Mutating a helical minibinder against a Tumebacillus acetyltransferase domain

How can a small protein complement a surface that mixes acids, bases and oily side chains? Nonpolar groups gain from being covered, but covering a polar neighbour strips away its water, and that cost must be repaid with a hydrogen bond or an opposite charge. This is the problem posed by a site on an N-acetyltransferase domain-containing protein from Tumebacillus.

The target sequence is: MKLTGNRVYLRPLTQEDVASLVRYHERNQEFFVQFEPTRPGHSYSGEAVVQQIERAAQAWDRDEAYLFGVFSQEADELVGRIGINFVRRGPQQSGMIGYSIDQAQNGKGLGSEAVRLCTGFGFEQLGLHRMEAGIMPINTGSKRLVAKAGYQFEGIHRKSLLVQEVWVDLEHWAILDEDWERLNTSQNS

The starting binder, a helical protein of 63 residues, is: SLWAEMEVDLRRRFEREVPDRLEEARRRGDGVDDEALAALEARLSSDDGYQVFRHDFLTETLA

Every structure and outcome here comes from a model's prediction of the interface, with nothing measured in a lab. Each mutant is made from the template, meaning the best design so far, and is compared with it.

What happens with Glu5Lys + Arg16His, both in the binder's first helix? The mutant is predicted to bind far worse. In the template, Glu5 rests on target Phe86 and forms a salt bridge with target Arg88, while Arg16 pairs with target Glu64. Lysine reverses the first charge and histidine largely removes the second, and the model can no longer place the binder reliably. Either mutation could be responsible.

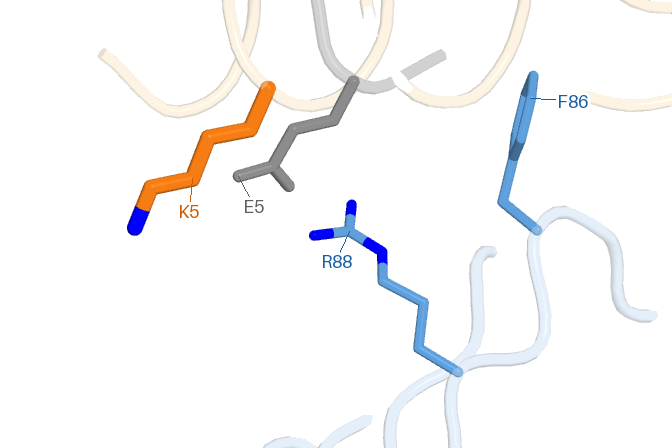
Glu5Lys is shown beside target Phe86 and Arg88, with the old side chain gray, the new one orange and target residues blue. Here and below, any dashes link polar atoms that lie close in one sampled model; the discussion ignores those that don't recur across predictions.

How does Met6Ile + Glu60Gln, spanning the first and third helices, fare? It scores above the starting design and becomes the template. Ile6 covers target Phe86 and Met96, as methionine did. Glu60 lay against target Leu67 and hydrogen-bonded to Asn85, whereas Gln60 only grazes these residues, Arg81 and Gly98. Among other shifts, binder Arg21 gains a salt bridge to target Glu54. A neutral amide may be easier to accommodate beside leucine than an acid, but neither mutation can be credited alone.

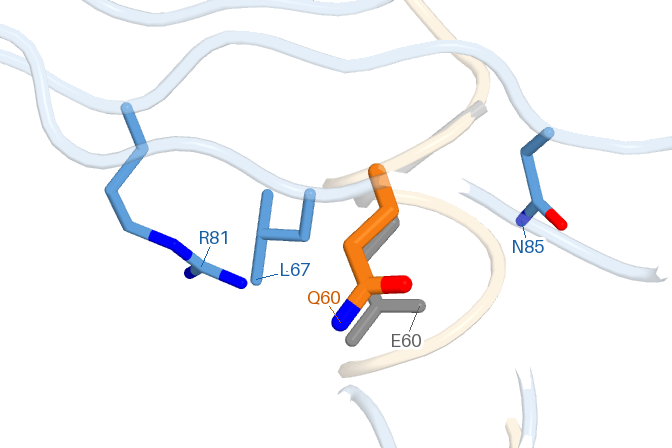
Glu60Gln is shown with target Leu67, Arg81 and Asn85.

Does Asp20Glu, which lengthens an acid in the first helix by one carbon, matter? It is predicted to be strongly deleterious. The salt bridge to target Arg62 survives, but contact with target Gln58 is lost, and neighbouring binder Arg21 loses its pairing with target Glu54. The extra length may disturb a closely fitted polar network.

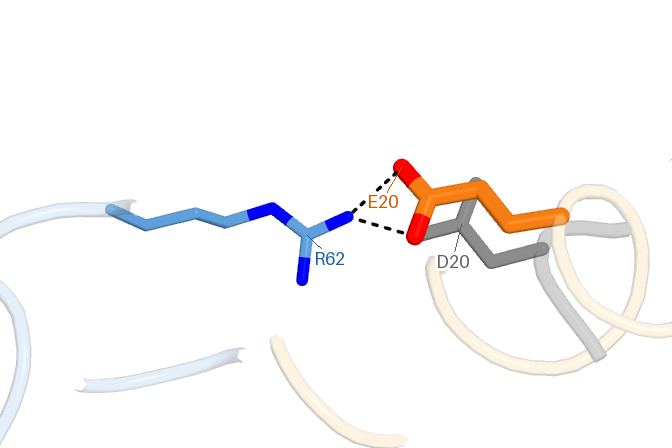
Asp20Glu is shown near target Arg62, with the old binder laid onto the new pose.

What about Leu40Asn in the second helix? This mutant scores far below the template. Leu40 only brushes target Gln51, so direct contacts do little to explain why the mutant has no dependable placement. Asparagine is polar and a poor helix former, and it may unsettle the binder's own fold.

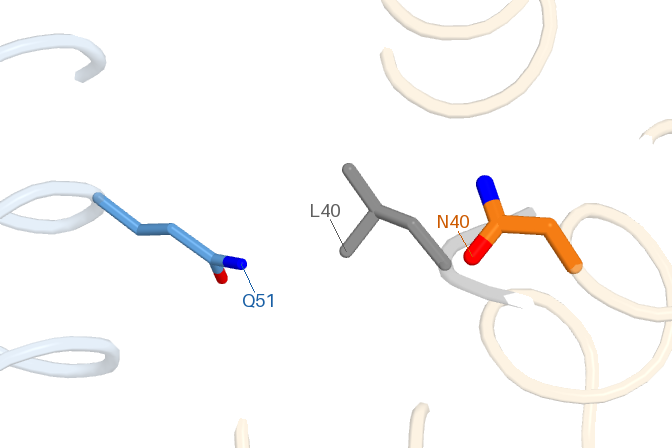
Leu40Asn is shown near target Gln51.

How does Leu58Val, a swap between hydrophobic residues in the third helix, turn out? Predicted binding is far worse. Both side chains touch target Pro37, although binder His55 loses contact with target Pro40 and binder Asp20 with target Gln58. Valine's shorter reach and branching next to the backbone may alter how the helix sits.

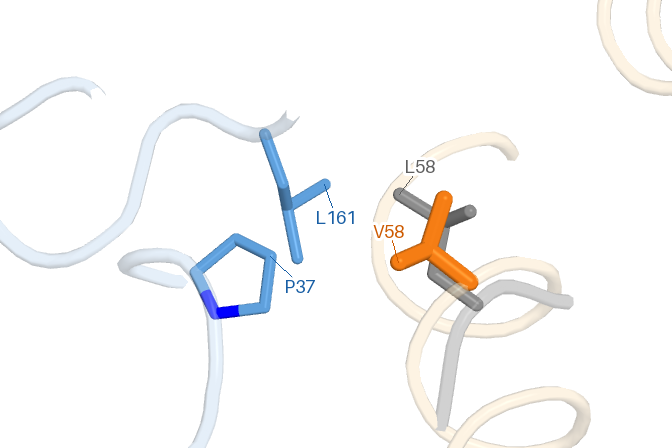
Leu58Val is shown with target Pro37 and Leu161.

What does Gln51Ser + His55Gln do in the same helix? The pair is predicted to be strongly deleterious. Binder Gln51 only skims target Pro40, but His55 hydrogen-bonds to target Glu36 and nestles among Pro37, Arg39, Pro40 and Tyr44. The mutant has no convincing bound arrangement. Loss of the ring from this target loop is a plausible cause, though the serine may contribute.

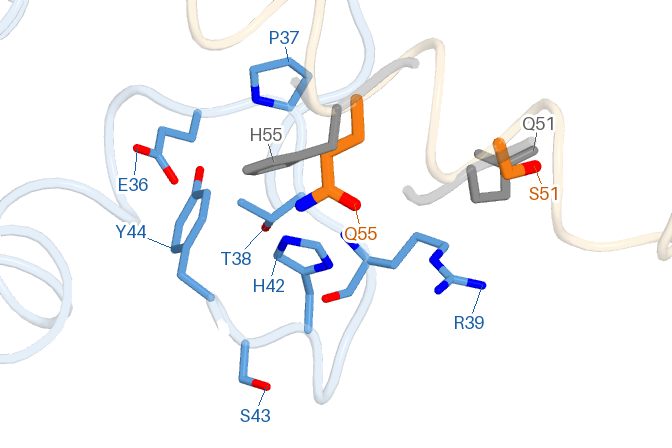
Gln51Ser + His55Gln is shown with target loop residues including Glu36, Pro37, Arg39 and Tyr44.

Where does Glu5Gly + Asp20Ser, in the first helix, land? It scores far below the template. The two acids formed salt bridges with target Arg88 and Arg62, respectively, and without them the binder's position becomes uncertain. Glycine also tends to loosen helices, so charge and folding effects cannot be separated.

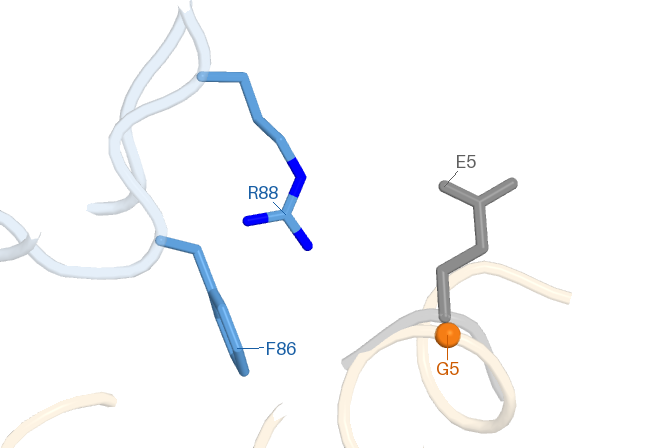
Glu5Gly is shown beside target Phe86 and Arg88.

What comes of Arg28Trp, farther along the first helix? The mutant is predicted to bind worse. Arg28 forms a salt bridge with target Glu54, whereas tryptophan finds no lasting partner on the target. A large aromatic surface appears to be a poor trade for a complementary charge here.

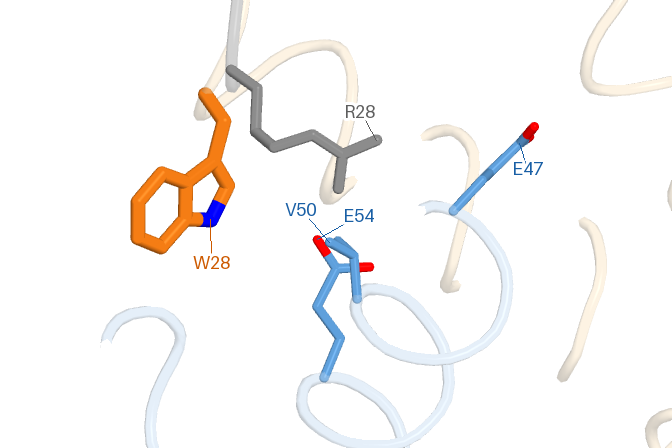
Arg28Trp is shown with target Glu47, Val50 and Glu54.

Does Asp9Glu, another lengthened acid in the first helix, matter? It is predicted to be beneficial, and joins Ile6 and Gln60 in the template. Both acids lie against target Phe86, and glutamate also approaches target Glu64, a like charge that would ordinarily repel it. These contacts do not explain the gain, although glutamate's greater preference for helices might.

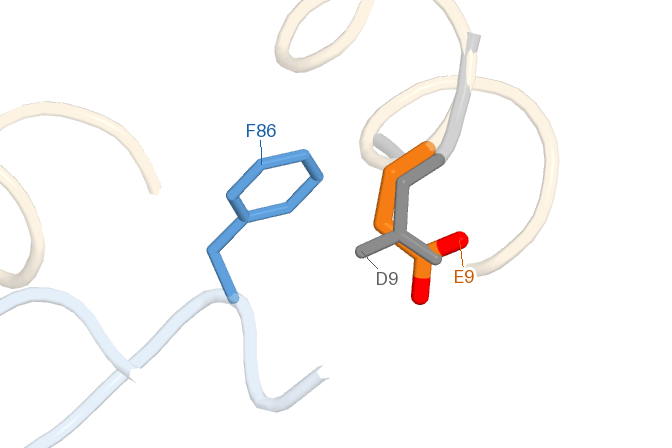
Asp9Glu is shown against target Phe86.

How does Ala39Gln + His55Phe, in the second and third helices, compare? It scores below the new template. Binder position 39 has no consistent target contact before or after. Phe55 fits along the target loop but lacks histidine's hydrogen bonds to Glu36 and the backbone of Pro37. Packing alone may not replace those bonds, though an effect of Gln39 cannot be excluded.

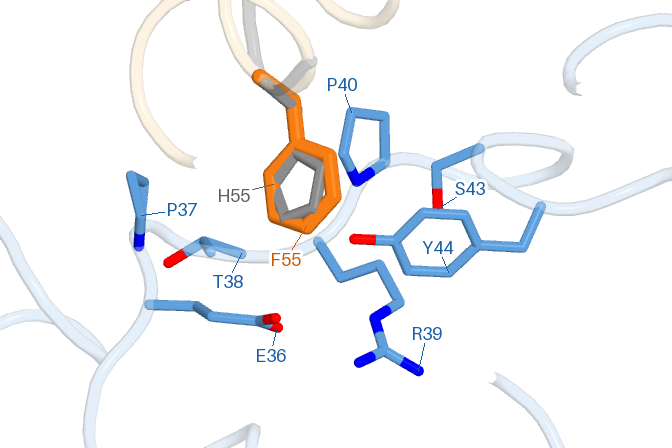
His55Phe is shown with target loop residues including Glu36, Pro37, Pro40 and Tyr44.

What follows from Arg21Lys, which keeps a positive charge in the first helix? The mutant is predicted to bind far worse. Arg21 lies along target Gln51 and Arg55, pairs with Glu54 and hydrogen-bonds to Gln58. Lysine makes only a hydrogen bond to target Gln51, and binder Asp20 and Glu24 lose contacts too. Arginine's flat guanidinium group, which donates hydrogen bonds in several directions, probably organizes this patch.

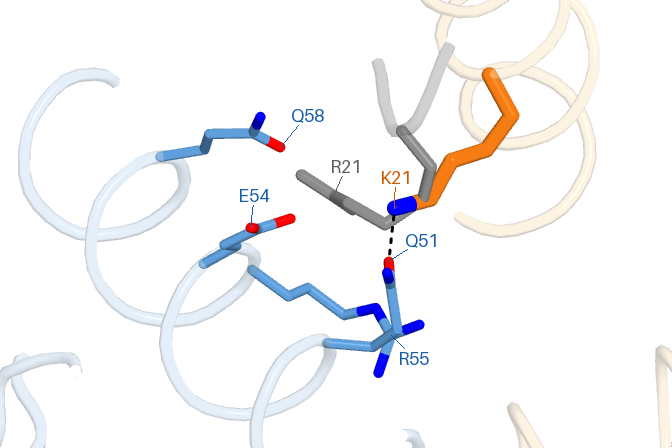
Arg21Lys is shown among target Gln51, Glu54, Arg55 and Gln58.

And Asp48Leu, in the third helix? It is predicted to be strongly deleterious. Asp48 has no persistent contact with the target, yet the mutant cannot be positioned with confidence. The contacts offer no explanation, and the aspartate may instead support the binder's own structure.

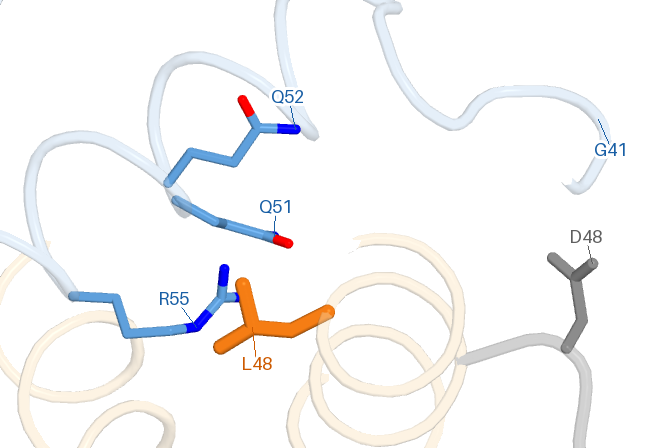
Asp48Leu is shown near target Gly41, Gln51, Gln52 and Arg55, with the mutant laid onto the template's pose.

What does a small polar residue do in the first helix, as in Arg28Thr? This mutant scores below the template. Threonine makes no regular target contact, so the salt bridge to target Glu54 disappears, and binder Glu24 also loses its hydrogen bond to target Gln58. With both a bulky and a small replacement falling short, the lost charge pair is the likely common cause.

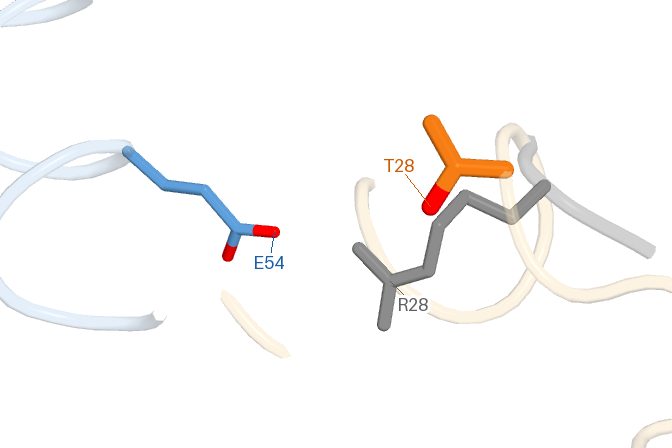
Arg28Thr is shown near target Glu54.

How does Glu5Trp, near the start of the first helix, fare? Predicted binding is far worse. Tryptophan lies against target Phe86 and Arg88 but gives up the salt bridge to Arg88. Binder Leu10 and Arg13 gain contact with that phenylalanine while Leu2 loses it. This single mutation suggests that the acid matters in itself, consistent with the double mutants carrying lysine or glycine here.

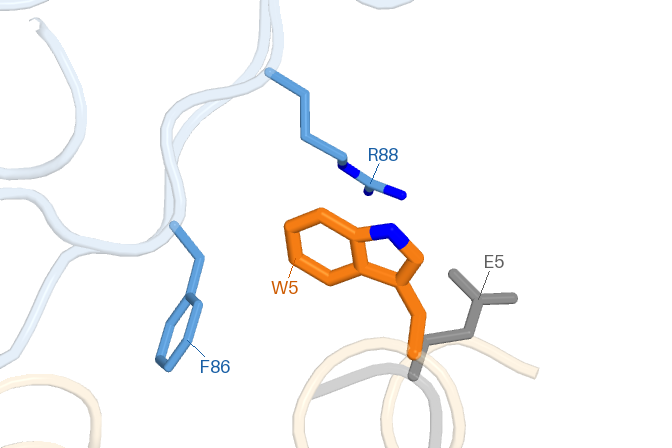
Glu5Trp is shown beside target Phe86 and Arg88.

What happens with His55Tyr in the third helix? It is predicted to be neutral, and the template keeps histidine. Tyrosine gives up the contacts with target Pro37 but still fits against the loop and hydrogen-bonds to target Glu36 and Tyr44. Alongside the mutants carrying glutamine or phenylalanine, this suggests a preference for a ring that can also form hydrogen bonds.

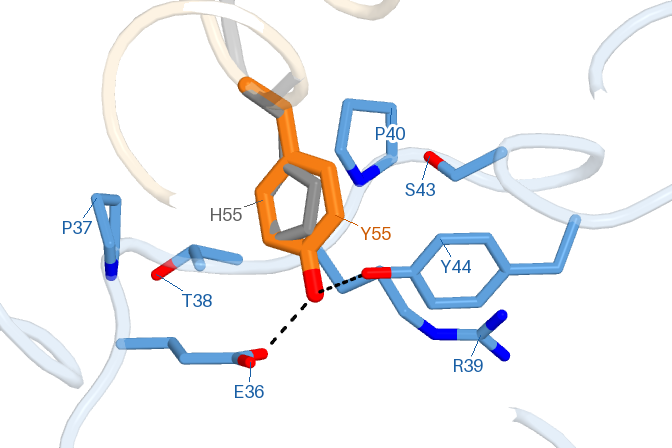
His55Tyr is shown with target loop residues including Glu36, Thr38, Pro40 and Tyr44.

Where does Gln60Arg, also in the third helix, land? It scores below the template. Gln60 rests against target Leu67, whereas arginine loses that contact and brings its positive charge near target Arg81. Repulsion and lost packing may both contribute.

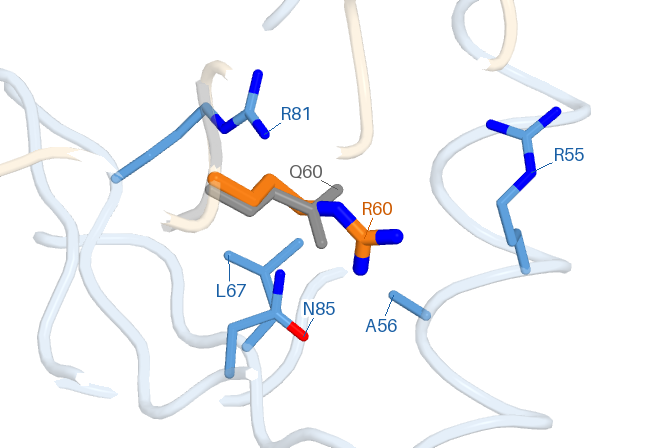
Gln60Arg is shown with target Arg55, Ala56, Leu67, Arg81 and Asn85.

The best design overall carries Met6Ile + Asp9Glu + Glu60Gln. It is predicted to bind far better than the starting design, and its interface is modelled with confidence.

Its sequence is: SLWAEIEVELRRRFEREVPDRLEEARRRGDGVDDEALAALEARLSSDDGYQVFRHDFLTQTLA

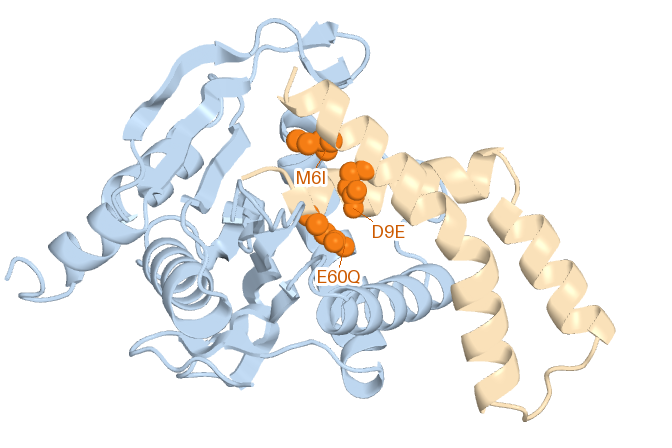
The whole final complex is shown with the target pale blue, the binder pale orange and the side chains that differ from the start as orange spheres.

What, then, does this target want? Along the binder's first helix, the predictions favor charges of the appropriate sign and shape: Glu5 facing target Arg88, the short Asp20 facing target Arg62, and arginines at 21 and 28 facing target Glu54. Binder Leu2, Trp3 and Ile6 cover the nonpolar patch around target Phe86 and Met96, and glutamate is preferred to aspartate at binder position 9.

In the third helix, the predictions favor histidine or tyrosine at 55 against the target loop around Glu36, leucine at 58 against target Pro37, and probably a neutral side chain at 60 beside target Leu67. Binder Leu62 and Ala63 add backbone hydrogen bonds to target Tyr99 and Gly134, though no mutant tests them.

The predictions argue against trading salt bridges for aromatic bulk, placing a positive charge near target Arg81, or treating binder Leu40 and Asp48 as free to change because they make little contact. They also discourage assuming that similar residues are interchangeable, since Asp20Glu, Arg21Lys and Leu58Val each preserve the chemical class and are each predicted to bind far worse.